The target is erythropoietin isoform X1 from Neobatrachia.

Target sequence: MGRKEAPDLLILLQMLLVNVKLVTPQPMCDRRVLNNYITAATDEDNVMNVACDFPEDVILPEPSMNMEWRKLQISQQRAEVQQGITLFINTVPTVTKFLSDCHLQLSLQKFSSRAQTMKNILDRINVKADVNVSDRQGRTFAARTLKQFYAVYKNFLQGKYRAFMISACAQNR

Starting binder sequence: SPRASPAEIRRELRAFVAEIERSDEPGLIPHIVRYVLDRNEGMIRRSRFTPDEREKVRRLREARDAQEVIDAARALEAAL

Structure prediction before any mutation:
Amino acid sequence: MGRKEAPDLLILLQMLLVNVKLVTPQPMCDRRVLNNYITAATDEDNVMNVACDFPEDVILPEPSMNMEWRKLQISQQRAEVQQGITLFINTVPTVTKFLSDCHLQLSLQKFSSRAQTMKNILDRINVKADVNVSDRQGRTFAARTLKQFYAVYKNFLQGKYRAFMISACAQNR
Amino acid sequence: SPRASPAEIRRELRAFVAEIERSDEPGLIPHIVRYVLDRNEGMIRRSRFTPDEREKVRRLREARDAQEVIDAARALEAAL
């Protein structure tokens, strides 16, 4: 029997290649993307039972959404979420040094890679920014343990990051 | 072309892997792949893929990082 005019594997691969080259923002609003990263953060928090205390406080973004945060404009929310994820990424080297004896370098490398992806998603989302919004800083949380570090990150993703992404992606429908 | 040769498919797979390997955004690769596959689900379902090809496309869809995408693409190449 002759083959029909059905699409074949070559056409599918050509579509994949073009989209990988372009790295457009539309795939980033698929809710399964964010859900996968929240699940990963939740799993890491749930299994983080190592009693590894920091020798000094590690400053992280405040994860809780309060009335002040909810009243922010979306451009201000973007700035706070961007600064928050950046603070997590920039704190990894410090946490890694504090915990060199806890055999957690692979876990922190995976954390850093995933957090960098969350930052890159923000960089690609089309939300108009006021030039002064980049100076906004949110409240902070002083973490004393690795468990708190992972828990604050999970709560930040489930709270402010997710809330911002839902709002930003709704504007681009 | 009504039918692609194995050589044409193999060349495209290698180009796809090469593009992933030089990407500045490796963390985004699996999400882009899944997005493309989901948008083309109807076309994929109607296609006359072999069971082995369907399994490798499923591995592409389920990949969690860029290396798993590369591994699935190389497994697909080996199945040609």

All structures and binding outcomes here are computed predictions, and none has been checked by experiment.

## Design 1: E25L

The binder's loop residue Glu25 touches target Val23, hydrogen-bonds to Asn120 and forms a salt bridge with Arg124. What happens with leucine in its place?

Result: Predicted affinity holds about steady, and the starting design stays. Leu25 touches the same residues without the polar bonds, while binder Asp24 takes over the salt bridge, which may offset the loss.

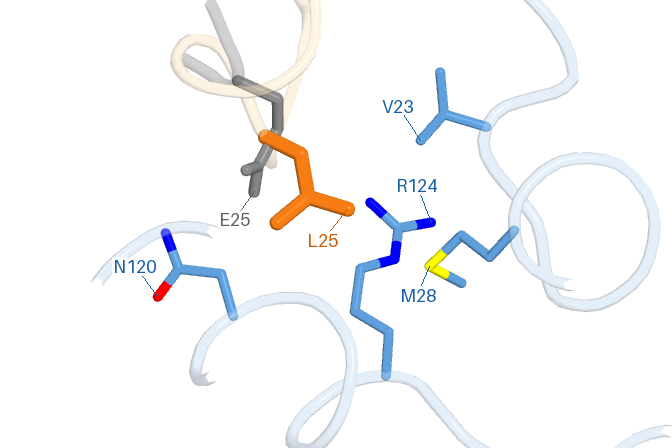
E25L, with the old side chain gray, the new one orange, and target Val23, Met28, Asn120 and Arg124 blue. Throughout, dashed lines are the polar contacts of just the one model drawn; the text counts only contacts that most of the models share.

## Design 2: G27K and S47N

In binder helix 2, the Gly27 backbone hydrogen-bonds to target Tyr37, while the binder's loop residue Ser47 bonds to the backbone of target Pro7. How do lysine and asparagine fare?

Result: Predicted affinity decreases. The binder cannot be placed reliably, so contacts do not reveal which replacement is responsible.

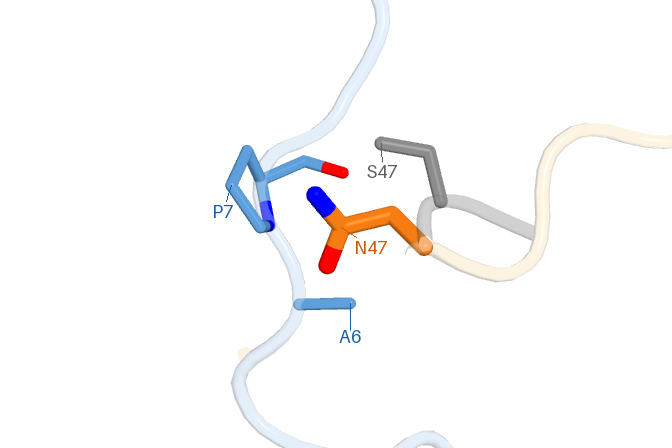
S47N laid onto the earlier pose, with target Ala6 and Pro7.

## Design 3: I32H

Ile32, in binder helix 2, rests against target Asn19, Val20, Val23, Pro27 and Met28. Does histidine suit this spot?

Result: Predicted affinity decreases, and the binding position becomes uncertain. A polar ring is probably a poor match for this largely hydrophobic patch.

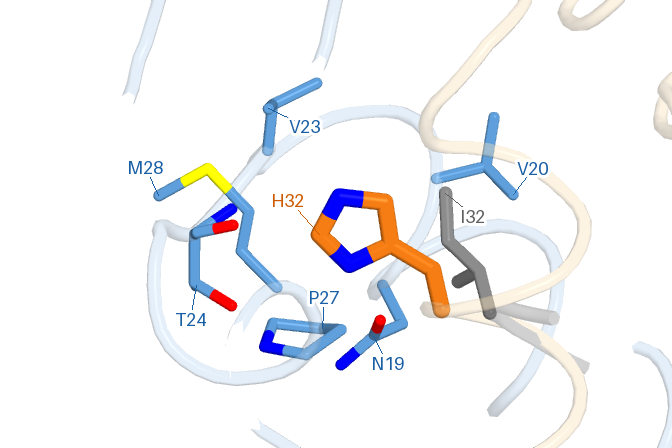
I32H with target Asn19, Val20, Val23, Thr24, Pro27 and Met28.

## Design 4: G27L

Binder Gly27 meets target Tyr37 through a backbone hydrogen bond. What does adding a leucine side chain do?

Result: Predicted affinity increases, and G27L is carried forward in the best design so far. Leu27 lies against target Tyr37 and Arg114, plausibly burying surface that glycine cannot reach. Its neighbors adjust too: binder Glu25 trades its hydrogen bond with target Asn120 for bonds to Tyr37 and Ser113, and binder Leu28 leaves target Met28 and Ile121.

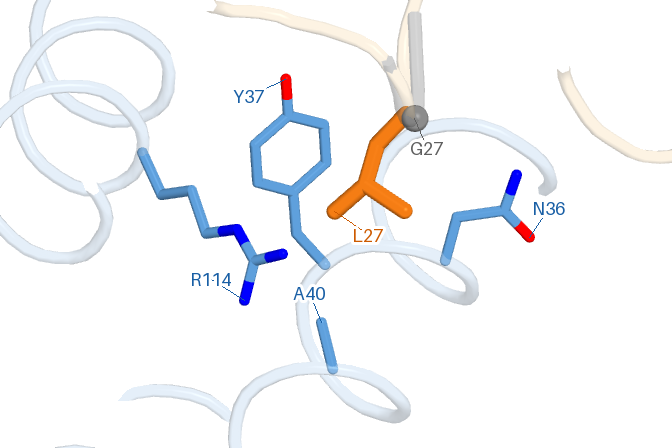
G27L, the old binder laid onto the new pose, with target Asn36, Tyr37, Ala40 and Arg114.

## Design 5: R46W

Arg46, in binder helix 2, makes no lasting contact with the target. Does a large tryptophan change things?

Result: Predicted affinity is essentially unchanged, and the replacement is not kept. Trp46 finds no consistent partner either, suggesting that this position contributes little.

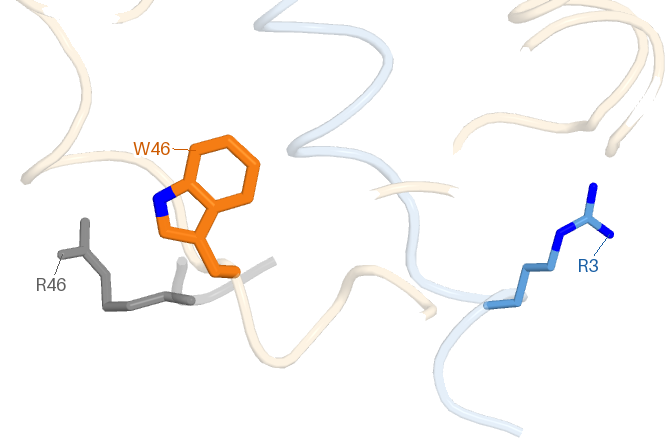
R46W with target Arg3.

## Design 6: I9V and V33F

Ile9 in binder helix 1 touches target Leu9, and Val33 in binder helix 2 touches target Leu16. What if the first shrinks and the second grows?

Result: Predicted affinity decreases sharply, with no dependable model of the complex. Phenylalanine may crowd the interface or valine may leave a gap, but their effects cannot be separated.

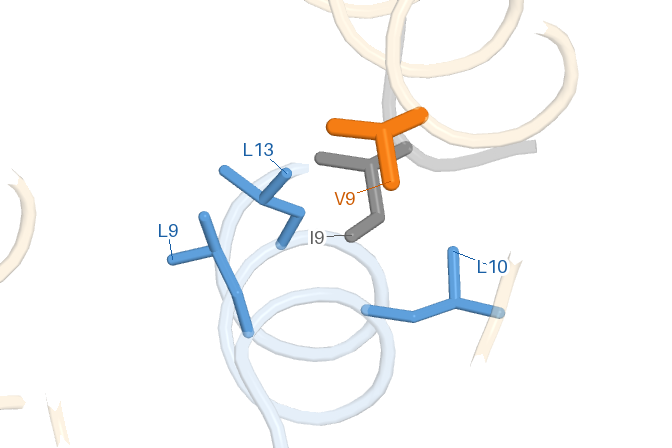
I9V laid onto the earlier pose, with target Leu9, Leu10 and Leu13.

## Design 7: L37P and L60M

Leu37 in binder helix 2 sits against target Leu12, while Leu60 in binder helix 3 only grazes target Leu16. How do proline and methionine compare?

Result: There is a large decrease in predicted affinity, and the binder's placement is unclear. Proline tends to break helices, making it the likelier cause, though neither replacement is tried alone.

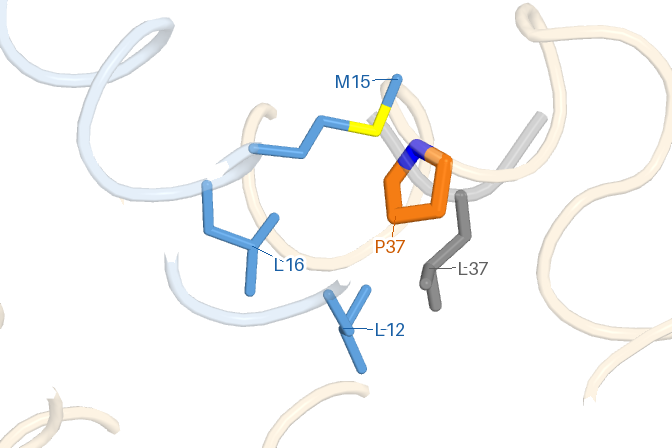
L37P with target Leu12, Met15 and Leu16.

## Design 8: R45K and S47N

In the best design so far, neither Arg45 in binder helix 2 nor Ser47 in the following loop consistently touches the target. What do lysine and asparagine bring?

Result: Predicted affinity stays about level, and neither is kept. The new residues also lack stable target contacts, which probably explains the tolerance.

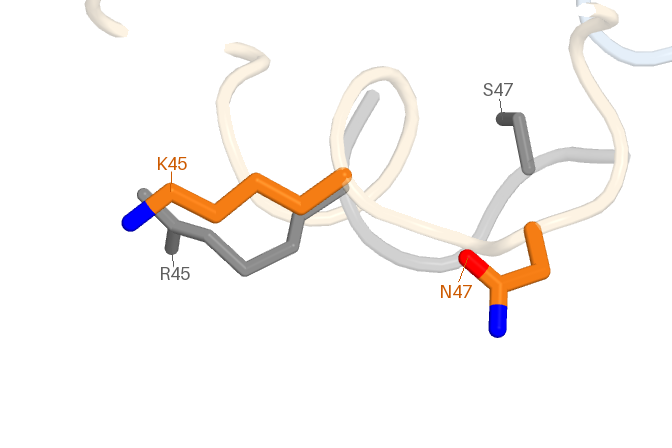
S47N and R45K, the old binder laid onto the new pose, with no target residue near enough to draw.

## Design 9: M43W and L60E

Met43, in binder helix 2, contacts target Leu12 and Met15, and binder Leu60 brushes target Leu16. What follows from tryptophan and glutamate here?

Result: Predicted affinity decreases greatly, and no reliable arrangement emerges. Tryptophan could be too bulky, or a charge at position 60 could disturb the binder's fold.

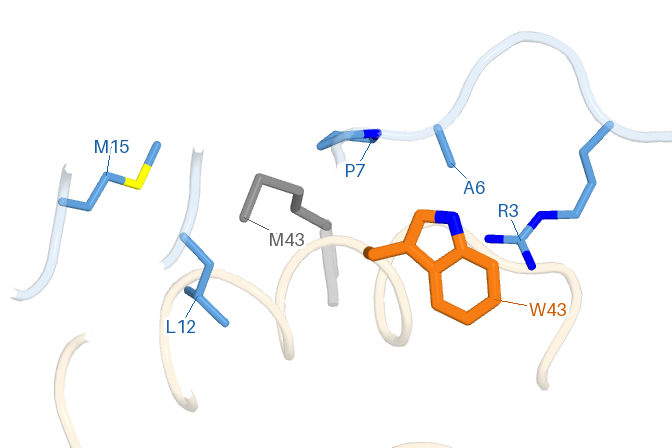
M43W laid onto the earlier pose, with target Arg3, Ala6, Pro7, Leu12 and Met15.

## Design 10: I32L

Binder Ile32 now touches target Asn19, Val20 and Val23. Does it matter if its isomer, leucine, stands in?

Result: Predicted affinity decreases. Of those partners, Leu32 keeps only Val23. Since size and hydrophobicity hardly change, the site appears sensitive to where the side chain branches.

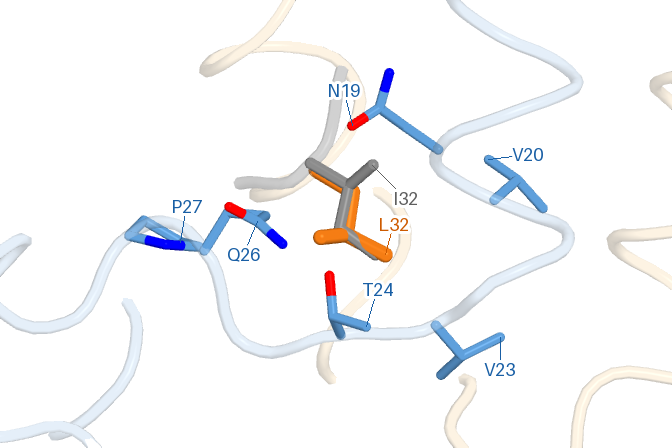
I32L with target Asn19, Val20, Val23, Thr24, Gln26 and Pro27.

## Design 11: E19D

Glu19, in binder helix 1, lies along target Leu17, Val20 and Lys21. How does the same charge do on a shorter side chain?

Result: The replacement decreases predicted affinity. Asp19 only skims those residues, suggesting that glutamate's extra methylene supplies useful reach.

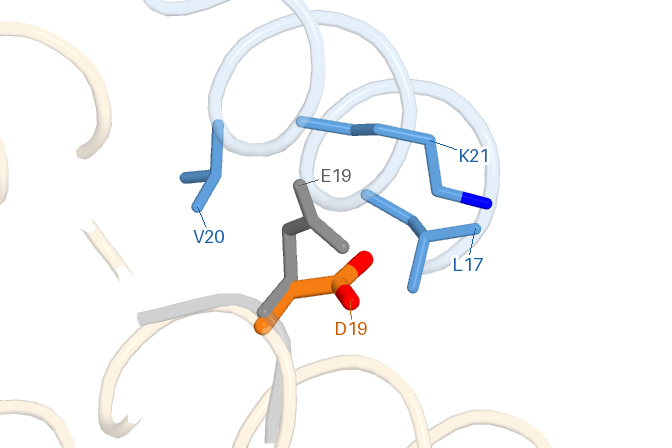
E19D with target Leu17, Val20 and Lys21.

## Design 12: I32W

What if binder Ile32, set against target Asn19, Val20 and Val23, becomes the much broader tryptophan?

Result: Predicted affinity decreases steeply, leaving the bound geometry unresolved. Alongside histidine and leucine, this suggests that the site favors isoleucine's compact, branched shape.

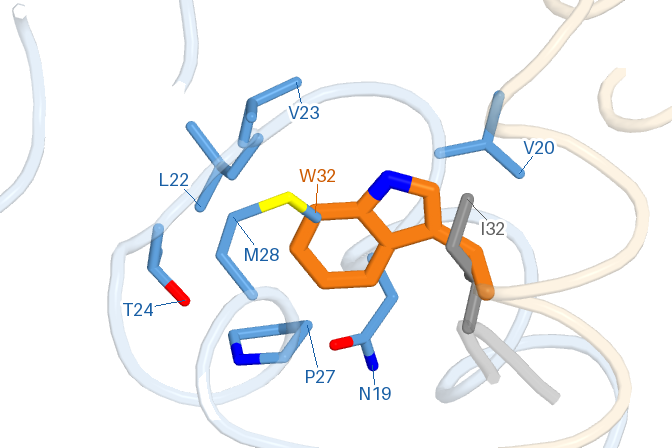
I32W with target Asn19, Val20, Leu22, Val23, Thr24, Pro27 and Met28.

## Design 13: L28V and F49D

Leu28 in binder helix 2 touches target Tyr37, and the binder's loop residue Phe49 covers target Asp8, Leu9 and Leu12. What do valine and aspartate do?

Result: Together they decrease predicted affinity. Val28 meets target Pro27 and Val33 instead, and Asp49 scarcely reaches target Leu9. Losing aromatic cover over the leucines may be costly, but either replacement could contribute.

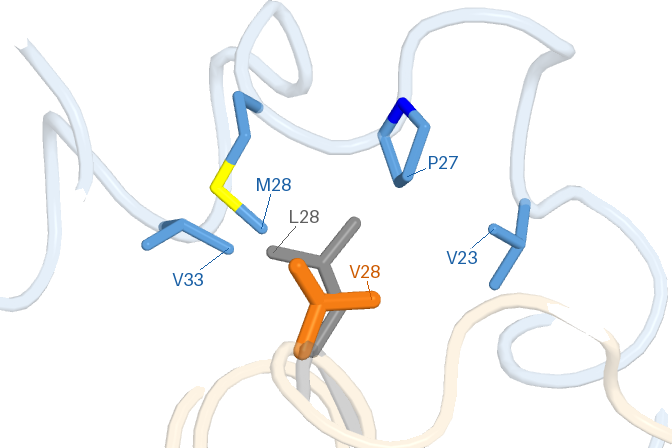
L28V, the old binder laid onto the new pose, with target Val23, Pro27, Met28 and Val33.

## Design 14: E12A and E25L

Glu12 in binder helix 1 contacts target Leu10, Leu13 and Gln14. Binder Glu25 now touches target Val23 and hydrogen-bonds to Tyr37, Ser113 and Thr117. What happens when both become nonpolar?

Result: Predicted affinity increases greatly, and both replacements join G27L in the best design so far. Ala12 retains only target Leu13, while Leu25 nestles among target Val23, Thr117, Asn120, Ile121 and Arg124. Binder Asp24 gains a backbone hydrogen bond to target Asn120 and a salt bridge with Arg124.

Removing charges from hydrophobic surroundings plausibly helps. However, E25L alone makes little difference in the starting design, so the gain may come from E12A, from Leu25 working with binder Leu27, or from both.

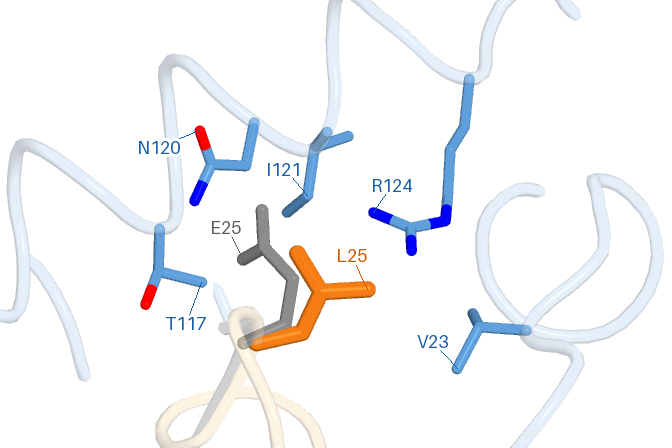
E25L, the old binder laid onto the new pose, with target Val23, Thr117, Asn120, Ile121 and Arg124.

## Design 15: F16I

Phe16, in binder helix 1, presses against target Leu16 and Val20. How does isoleucine compare with the ring?

Result: A large decrease in predicted affinity follows. Ile16 touches target Leu13, Leu16 and Leu17 but misses Val20. Farther away, binder Leu25 loses target Ile121, and binder Leu27 loses target Ala40 and Ala41. The ring may help seat the whole binder.

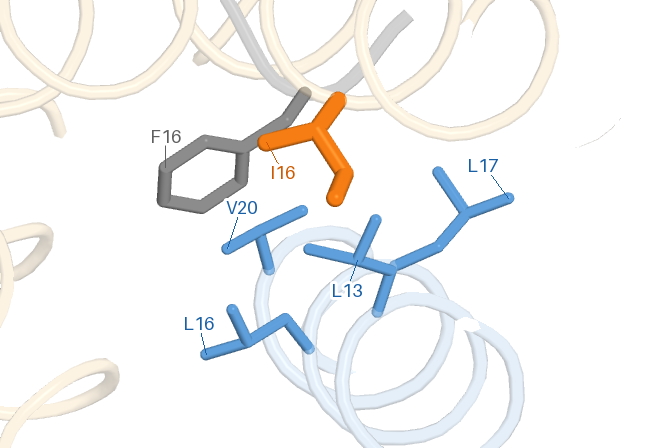
F16I with target Leu13, Leu16, Leu17 and Val20.

## Design 16: E19D

Binder Glu19 still contacts target Leu17, Val20 and Lys21. How does aspartate fare with E12A and E25L present?

Result: Predicted affinity decreases sharply. Asp19 forms a salt bridge with target Lys21 but gives up Leu17 and Val20. The charge pair apparently cannot make up for the lost packing.

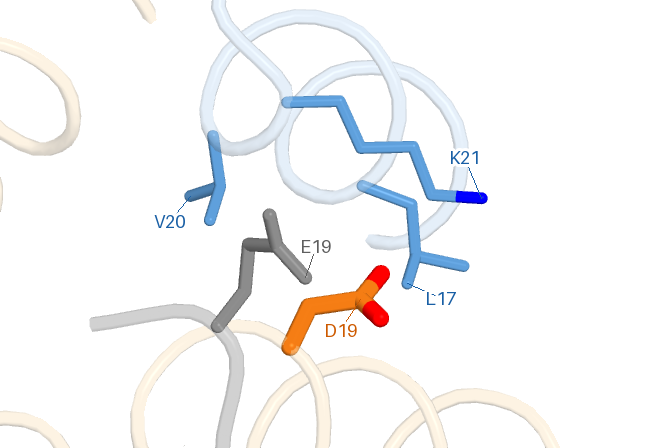
E19D with target Leu17, Val20 and Lys21.

## Design 17: L28V

Binder Leu28 now reaches target Met28, Tyr37 and Ile121. What does valine do on its own?

Result: Predicted affinity decreases greatly, and the binder shifts. Val28 moves to target Pro27 and Val33, while binder Asp24 loses its bonds to target Asn120 and Arg124. Leucine's length probably holds this region in register.

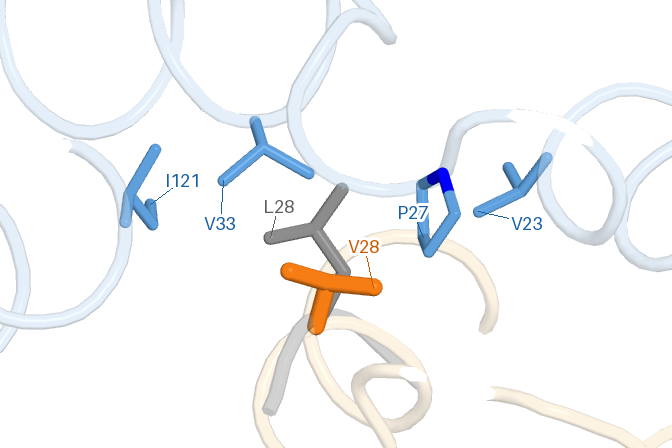
L28V, the old binder laid onto the new pose, with target Val23, Pro27, Val33 and Ile121.

## What the predictions favor

The overall best is design 14, which carries E12A, E25L and G27L and has far higher predicted affinity than the start.

Final binder sequence: SPRASPAEIRRALRAFVAEIERSDLPLLIPHIVRYVLDRNEGMIRRSRFTPDEREKVRRLREARDAQEVIDAARALEAAL

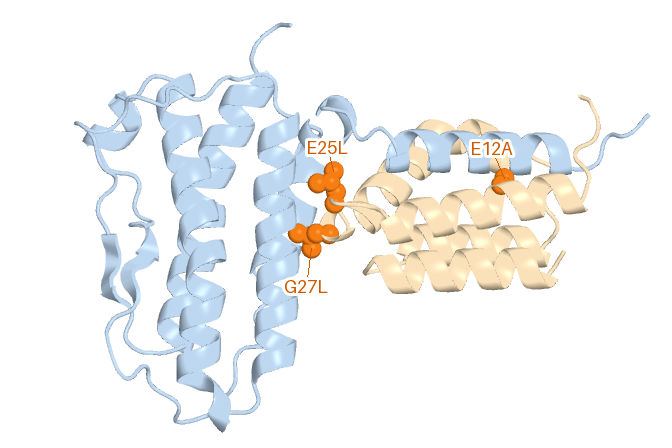
The final complex, with the target pale blue, the binder pale orange and side chains that differ from the start as orange spheres.

The predictions favor a mostly hydrophobic, closely fitted surface. Binder Ile9, Leu13, Phe16, Val33, Leu37, Met43 and Phe49 cover the target's leucine-rich stretch from Leu9 to Val20. Single replacements support an aromatic ring at binder position 16, glutamate's reach at 19, leucine at 28 and isoleucine at 32.

Leucine is also favored over glycine at binder position 27, where it ends up against target Ala40, Ala41, Arg114 and Thr117. With it in place, binder Ala12 and Leu25 are favored as a pair, and binder Asp24 supplies a salt bridge to target Arg124. The changes tried at binder positions 45 and 46 show little effect.

The predictions argue against shortening binder residues 19 or 28, even when a salt bridge results, and against changing the shape at 32. On the weaker evidence of paired replacements, they also discourage proline within helix 2, extra bulk at 33 or 43, and charges at 27, 49 or 60.